Student: Phenylalanine is what marks this site: its rings crowd two target helices and the loops beside them. The target is a DUF192 domain-containing protein from Archaea, possibly one domain of a longer chain, and the binder is an 85-residue minibinder.
Target sequence: MKLKINNEFYEFTLCNTFFSKFKGLMFSKKKNLLFSFPVKTKPLIHMFFVFYPITIITLDESYRILEYKYIYPFQLFLPKYKVKYILEIPKKIEANKVFFIDKAY
Starting binder sequence: DEEEEEIIAVAEALARVGAAIKFPGAEIVSVTARRSPDGKSITVTVTTDDGRKLTATFRRSLLRIVVERMKEDPDYQFFHRFFYQ

A model of the two together, with the target as the first chain:
């Protein structure tokens, strides 16, 4: 799945089940994850057993950026707002705009 | 202390999930949790049937946040049933 962030293209793996979202990047090599929730929610995002920092970007149902933060191994992130999507990117980036390239989610 | 029991249970569940991911296909034969002397951390050791071990240390303050969130969110409550069967 391909997204455009700040005029750069990124390949993402979709996480749409509870276990895939909970597992995330635990004991994994670096890759970009897209979390998709059936309804907006305030999930707790954990970095347990993730051994590199990541950029988290939260999105509403219209793909507008709600928050972004660079977080470190074994930390937690608690969204301030209900989110529809979460991006996890093992790279420090600043995000102004996100576009879904291939299809709507 | 019920809060402490919940915190330890979450630490053990996280370590079990970690071990299942790190050692796919292995069966867990032991899970042991210990508090640090200053009480600020929980260390969990998981041992598999083929003798491999995962040891993880979690800050108690972060585990407490996880416990509180699990009481508020049905998706997180499922966590205990899945890993304590």
């Amino acid at each position: 799945m391909k997204l455009k962030i700040n005029n750069e293209f990124y390949e993402f793996t979709l996480c749409n089940t509870f276990f895939s979202k909970f597992k995330g990047l635990m004991f994994s090599k670096k890759k970009n994850l897209l979390f998709s929730f059936p309804v907006k929610t305030k999930p707790l995002i954990h970095m347990f057993f993730v051994f590199y920092p990541i950029t988290i970007i939260t999105l509403d149902e219209s793909y507008r950026i709600l928050e972004y933060k660079y977080i470190y191994p074994f930390q937690l992130f608690l969204p301030k707002y209900k989110v529809k999507y979460i991006l996890e990117i093992p790279k420090k980036i600043e995000a102004n705009k996100v576009f879904f390239i291939d299809k709507a989610y | 202390d019920e809060e402490e029991e919940e915190i330890i249970a979450v630490a053990e569940a996280l370590a079990r999930v970690g071990a299942a991911i790190k050692f796919p296909g292995a069966e867990i034969v032991s899970v042991t949790a210990r508090r640090s002397p200053d009480g600020k951390s929980i260390t969990v050791t998981v041992t598999t049937d083929d003798g491999r071990k995962l040891t993880a240390t979690f800050r108690r303050s972060l585990l407490r946040i996880v416990v509180e969130r699990m009481k508020e969110d049905p998706d997180y409550q499922f966590f205990h049933r899945f890993f304590y069967q």
What holds the two together?

Tutor: In the starting model, the binder's first helix lays Leu14, Val17, Ile21 and Lys22 against the target's Phe22, Phe27 and Phe48, with Ile21 also reaching Lys23 and Met26. A strand adds Leu54, Ala56 and Phe58 around the target's Phe48 and Phe49. The second helix brings Leu62, Ile65 and Val66 to the target's Leu76, while binder Arg69 hydrogen-bonds to the backbone of the target's Lys42. The third helix supplies Tyr76, Phe78 and Phe79. Structures and outcomes alike are a prediction model's output, and no experiment has tested them.

Student: Take Leu14→Arg/Asp75→Thr first. Leu14 sits against the target's Phe22 and Phe48, and Asp75 only grazes Phe18.

Tutor: This design is disfavored by the calculation, so the starting design remains the incumbent. The model offers no trustworthy placement for either new residue. A charged arginine probably suits a pocket of phenylalanines poorly, though the two edits are not separated.

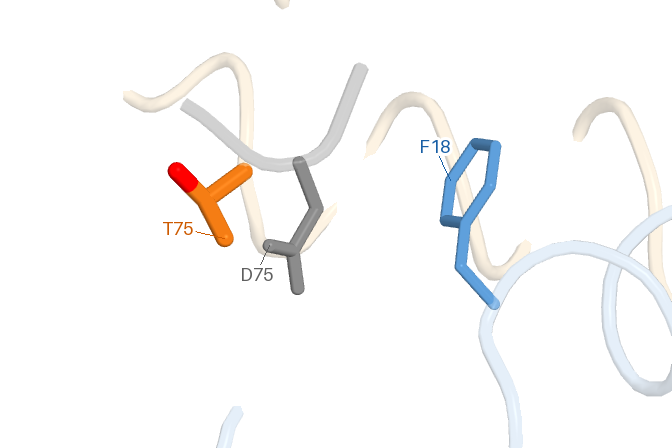
Close-up of Asp75→Thr near the target's Phe18, the variant laid onto the earlier design's pose, with the old side chain gray, the new one orange and target residues blue. Only one of the repeated predictions is pictured each time, with dashes for its possible hydrogen bonds; a bond that most other predictions lack is treated as absent in the text.

Student: Next, Tyr76→Leu alone. That tyrosine, in the third helix, rests on the target's Leu44.

Tutor: By the model, the edited design is less likely to bind, and the incumbent stays. Its pose is too uncertain to read new contacts from. Leucine lacks tyrosine's aromatic ring and its polar hydroxyl, and either loss could matter here.

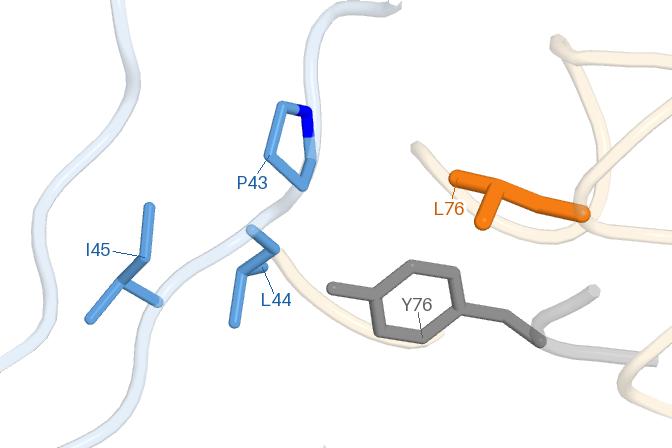
Close-up of Tyr76→Leu with the target's Pro43, Leu44 and Ile45, the variant laid onto the earlier design's pose.

Student: What about Leu54→Phe/Leu62→Tyr? Leu54 contacts the target's Phe27 and Phe49 from the strand; Leu62 contacts Leu76 from the second helix.

Tutor: It is expected to be a weaker binder than the incumbent, which is kept. Where the new rings would settle is unclear. Both are bulkier than leucine, so crowding is a plausible cause, but the pair can't be split.

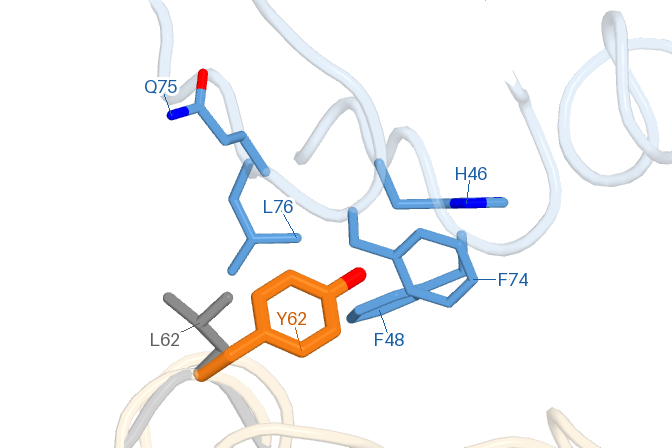
Close-up of Leu62→Tyr with the target's His46, Phe48, Phe74, Gln75 and Leu76, the variant laid onto the earlier design's pose.

Student: Then Gly18→Ala/Phe58→Trp. Gly18 lightly meets the target's Met26, Phe27 and Phe49, and Phe58 lies on Phe48 and Phe49.

Tutor: The calculation disfavors this one too, and the incumbent is unchanged. No dependable new contacts can be listed. Both edits add bulk where the binder already lies close to the target, which may be the trouble; which edit matters more is unknown.

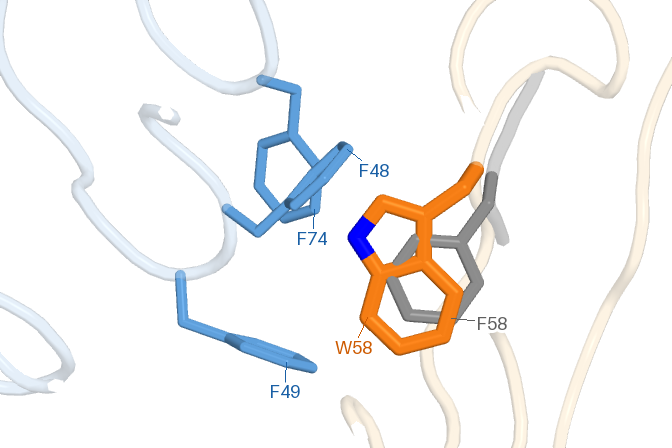
Close-up of Phe58→Trp with the target's Phe48, Phe49 and Phe74, the variant laid onto the earlier design's pose.

Student: Suppose Gly18 becomes something larger still: Gly18→Arg/Ile65→Trp. Ile65, in the second helix, touches the target's Leu76.

Tutor: The model rates the result less likely to bind, so the incumbent holds. Again the predicted pose is unreliable. Arginine brings both size and charge to a spot where glycine has no side chain at all, and tryptophan is much larger than isoleucine; either could be at fault.

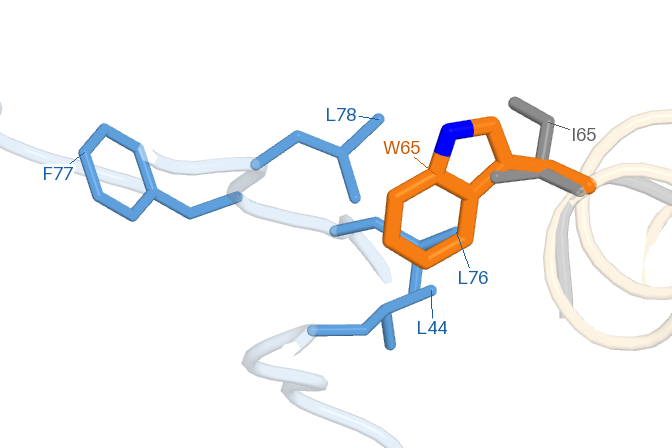
Close-up of Ile65→Trp with the target's Leu44, Leu76, Phe77 and Leu78, the variant laid onto the earlier design's pose.

Student: And Leu62→Ile/Arg69→Glu? Leu62 meets the target's Leu76. Arg69 hydrogen-bonds to the Lys42 backbone and lies along Leu44.

Tutor: A weaker binder is expected, and the incumbent is retained. The new contacts can't be trusted. Glutamate reverses arginine's charge and may well give up that hydrogen bond, but the leucine edit came along with it, so the blame stays shared.

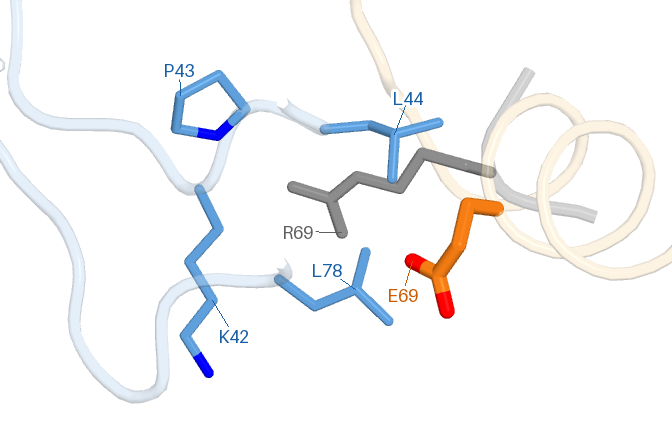
Close-up of Arg69→Glu with the target's Lys42, Pro43, Leu44 and Leu78.

Student: Ile65→Tyr now, by itself, again at the residue facing the target's Leu76.

Tutor: Disfavored by the calculation; the incumbent stands. The model doesn't settle on a clear pose. This time the edit is isolated, so position 65 itself is sensitive. Tyrosine is larger and more polar than isoleucine, a likely mismatch beside a leucine.

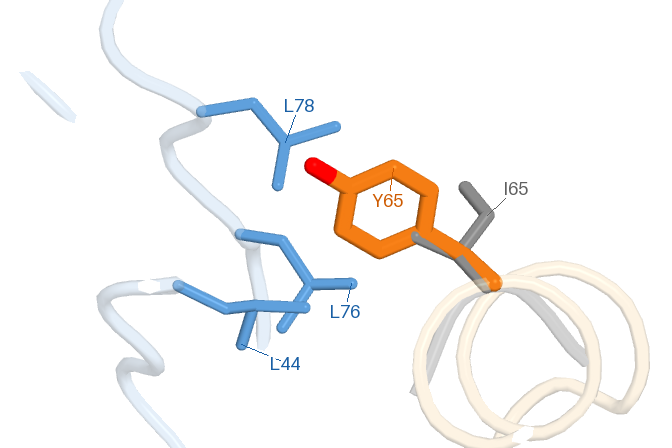
Close-up of Ile65→Tyr with the target's Leu44, Leu76 and Leu78, the variant laid onto the earlier design's pose.

Student: Leu54→Ile is a gentler edit. The leucine touches the target's Phe27 and Phe49.

Tutor: Even so, the design is less likely to bind, by the model, and isn't carried forward. Its contacts remain unresolved. The two side chains are equally greasy and equal in size, so shape is the remaining suspect: isoleucine branches closer to the backbone.

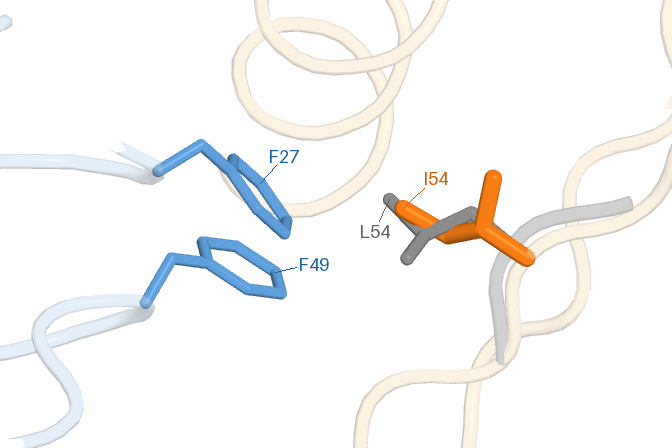
Close-up of Leu54→Ile with the target's Phe27 and Phe49, the variant laid onto the earlier design's pose.

Student: Asp73→Leu moves to a binder loop, where the aspartate just brushes the target's Lys42.

Tutor: The edited design is expected to be a weaker binder, leaving the incumbent in place. No firm pose shows what leucine does. Removing a negative charge near a lysine probably loses some attraction.

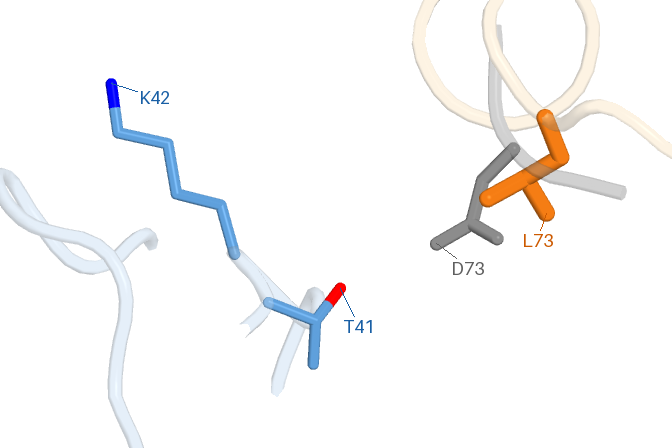
Close-up of Asp73→Leu with the target's Thr41 and Lys42, the variant laid onto the earlier design's pose.

Student: Back to the first helix with Leu14→Val. Leu14 touches the target's Phe22 and Phe48.

Tutor: This design is strongly favored by the calculation and becomes the incumbent. Val14 still meets Phe48 but no longer Phe22. Fewer contacts don't explain a large gain; perhaps the smaller side chain, still greasy, simply fits with less strain.

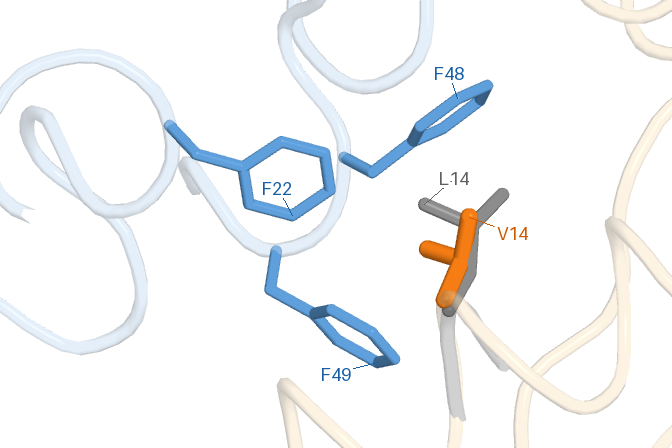
Close-up of Leu14→Val with the target's Phe22, Phe48 and Phe49.

Student: On that new incumbent, try Val17→Gly/His80→Pro. Val17 covers the target's Phe22; His80 has no steady contact.

Tutor: It is much less likely to bind, by the model, and is dropped. The pose is not one to rely on. Glycine takes away the side chain over Phe22, and both glycine and proline tend to unsettle helices, so either edit could contribute.

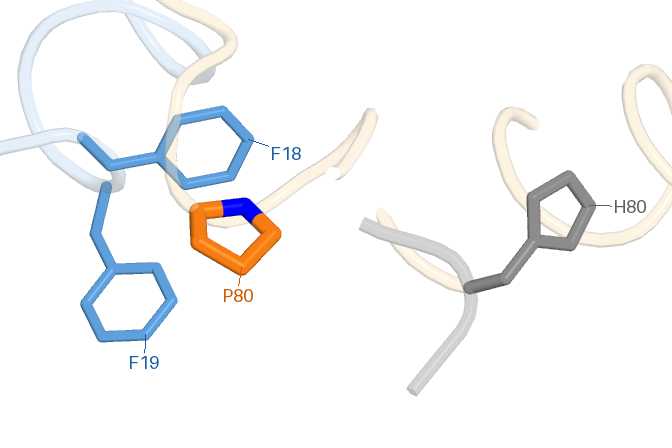
Close-up of His80→Pro with the target's Phe18 and Phe19, the variant laid onto the earlier design's pose.

Student: Asp1→Ser/Leu62→Asn pairs a residue far from any steady contact with the leucine on the target's Leu76.

Tutor: The calculation favors it, and it is the incumbent from here on. Asn62 keeps touching Leu76 and adds a hydrogen bond to the backbone of the target's Phe74, while Ser1 still touches nothing steadily. That new bond is a reasonable explanation, though Asp1→Ser was never tested apart.

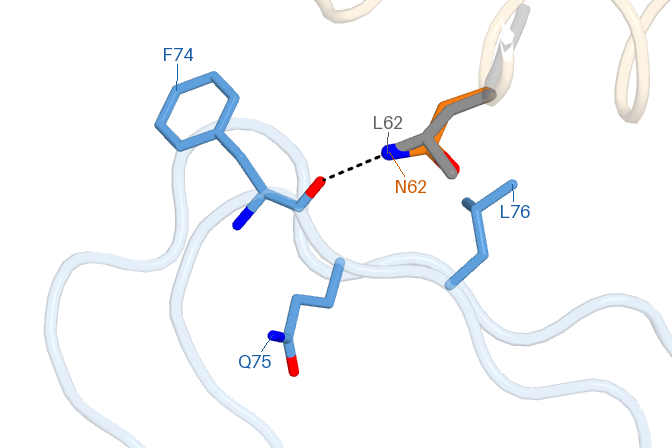
Close-up of Leu62→Asn with the target's Phe74, Gln75 and Leu76.

Student: Now Val17→Gln/Lys22→Trp. Val17 lies on the target's Phe22, and Lys22 on Phe27.

Tutor: A much weaker binder is expected, so the incumbent stays. How the new residues sit is uncertain. Polar glutamine is a doubtful partner for Phe22, and tryptophan gives up lysine's charge for bulk; the two effects are tangled.

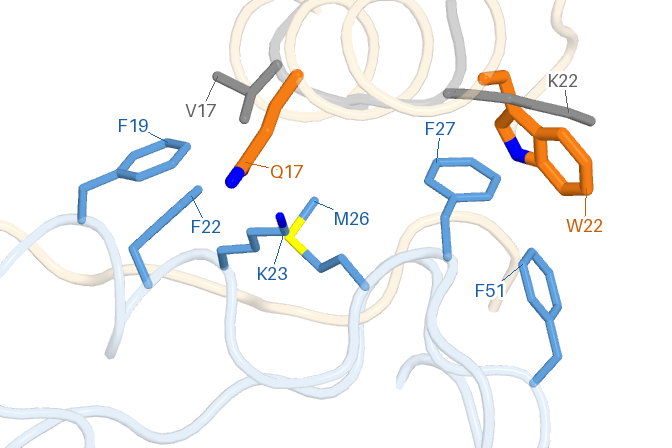
Close-up of Val17→Gln/Lys22→Trp with the target's Phe19, Phe22, Lys23, Met26, Phe27 and Phe51, the variant laid onto the earlier design's pose.

Student: Ala15→Ile, then. The alanine barely reaches the target's Phe49.

Tutor: The calculation neither favors nor disfavors it, and the incumbent is kept. Ile15 does rest on Phe49, and binder Val14 now meets that ring too. But binder Phe82 loses the target's Phe19 and binder Phe83 loses Phe22, so gains and losses may cancel.

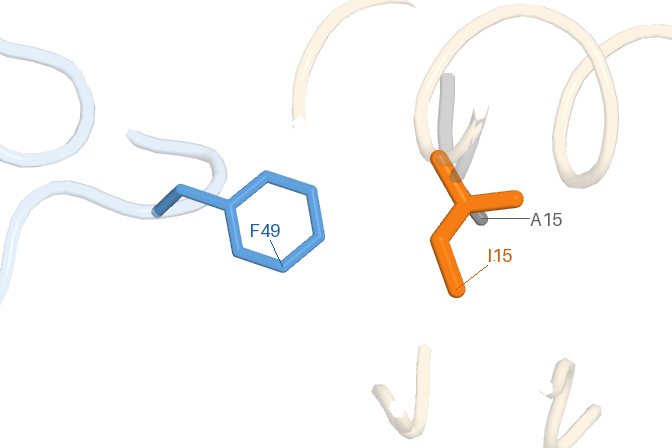
Close-up of Ala15→Ile with the target's Phe49.

Student: Asp49→Lys/Phe78→His comes next. Asp49 has no steady contact; Phe78 touches the target's Phe18.

Tutor: This design is favored by the calculation and takes over as the incumbent. Lys49 still has no steady contact, and His78 only skims Phe18. The contacts therefore don't explain the gain, nor show which edit brings it.

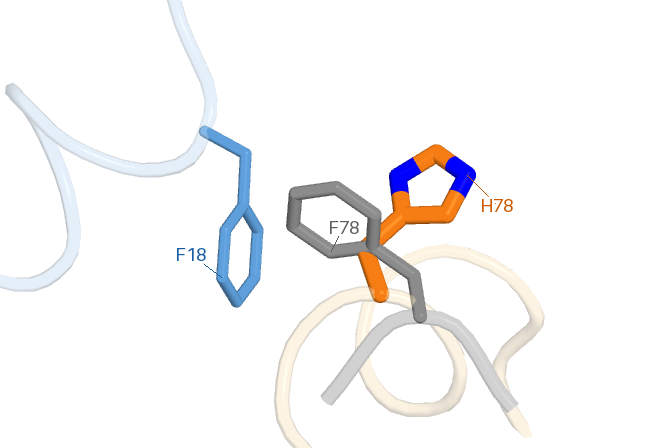
Close-up of Phe78→His with the target's Phe18.

Student: How does Ala15→Glu/Lys22→Leu compare? Ala15 grazes the target's Phe49, and Lys22 lies on Phe27.

Tutor: By the model, it is far less likely to bind, and the incumbent remains. Yet Glu15 still grazes Phe49, Leu22 still covers Phe27, and binder Val66 and Arg69 pick up the target's Leu76 and Leu78. The contacts don't account for the drop; the altered charges at both positions might.

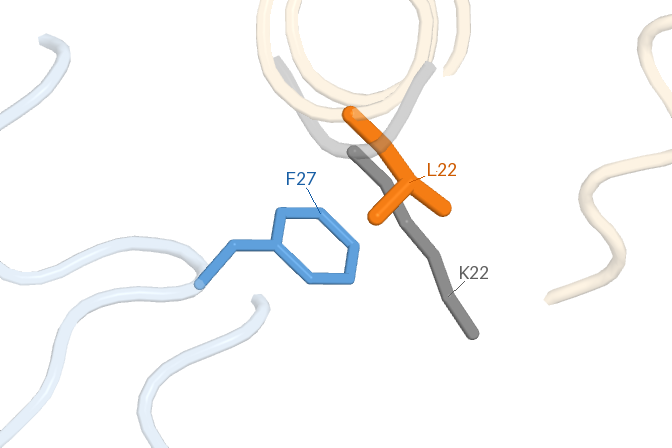
Close-up of Lys22→Leu with the target's Phe27.

Student: Gly18→Asn/Phe58→Trp revisits two positions. Gly18 still brushes Met26, Phe27 and Phe49 of the target, and Phe58 now reaches Phe74 as well as Phe48 and Phe49.

Tutor: It is strongly disfavored by the calculation and goes no further. No new contact can be read with confidence. Added bulk at both positions is again the simplest suspicion, with the shares unknown.

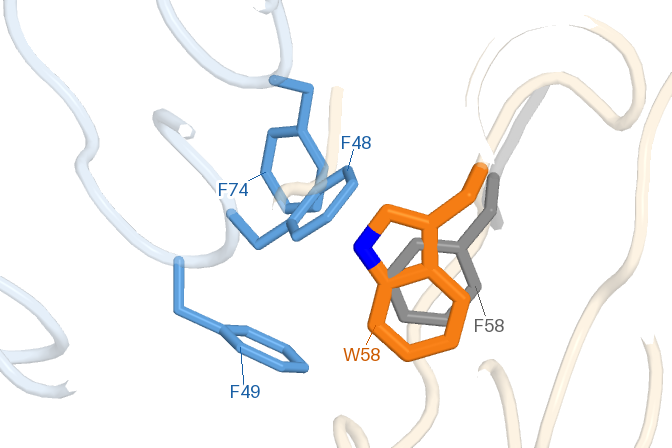
Close-up of Phe58→Trp with the target's Phe48, Phe49 and Phe74, the variant laid onto the earlier design's pose.

Student: And Lys22→Arg/Arg69→Met? Lys22 covers the target's Phe27; Arg69 hydrogen-bonds to the Lys42 backbone and touches Pro43 and Leu44.

Tutor: The design is expected to be a much weaker binder, and the incumbent is kept. Its modelled pose is too vague to interpret. Methionine can't replace arginine's charge and is unlikely to keep the hydrogen bond, but the edit at Lys22 may share the blame.

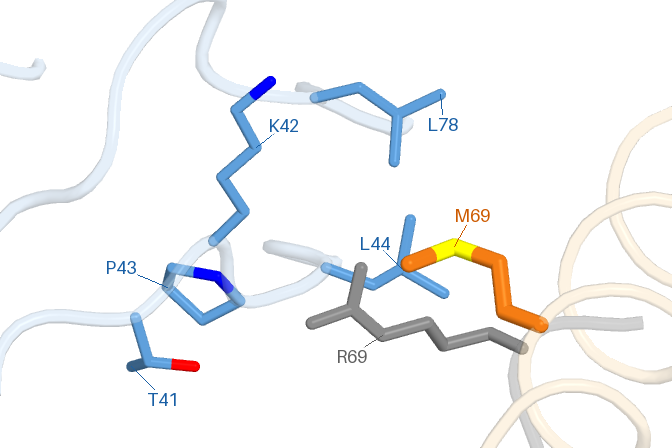
Close-up of Arg69→Met with the target's Thr41, Lys42, Pro43, Leu44 and Leu78, the variant laid onto the earlier design's pose.

Student: Which design stands at the end, then?

Tutor: The one carrying Asp1→Ser, Leu14→Val, Asp49→Lys, Leu62→Asn and Phe78→His, which the calculation strongly favors over the start.
Final binder sequence: SEEEEEIIAVAEAVARVGAAIKFPGAEIVSVTARRSPDGKSITVTVTTKDGRKLTATFRRSNLRIVVERMKEDPDYQHFHRFFYQ

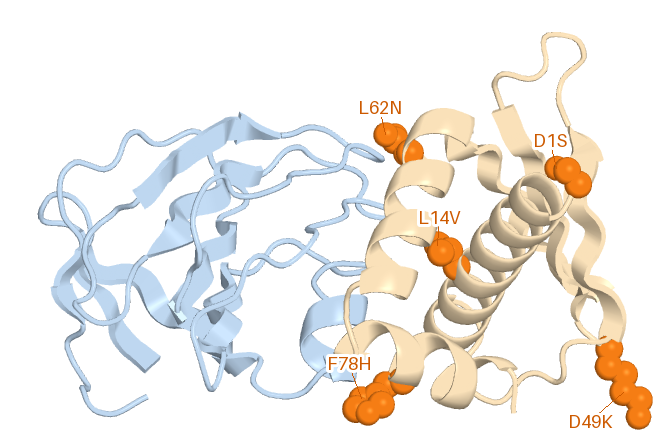
The whole final complex, target pale blue and binder pale orange, with the side chains that differ from the start as orange spheres.

Student: What does this target want from a binder?

Tutor: The predictions favor a greasy surface of well-judged size, with a few polar anchors at the backbone. On the first helix, keep valine at 14 and 17, Ile21, and Lys22 over the target's Phe27; every replacement tried at 17 or 22 does badly, though always alongside another edit. Leave Gly18 bare, since alanine, arginine and asparagine all sit in disfavored pairs. On the strand, Leu54 and Phe58 serve the target's Phe27, Phe48, Phe49 and Phe74, and even Leu54→Ile alone is disfavored. On the second helix, keep Ile65 against Leu76, Asn62 for the Phe74 backbone and Arg69 for the Lys42 backbone. Beyond it, keep Asp73 near Lys42, and Tyr76 on Leu44. What to avoid is oversized rings at 54, 58, 62 and 65, and charge at 14. The evidence is firmest at 14, 54, 65, 73 and 76, where single edits were tried; elsewhere, paired edits leave the cause open.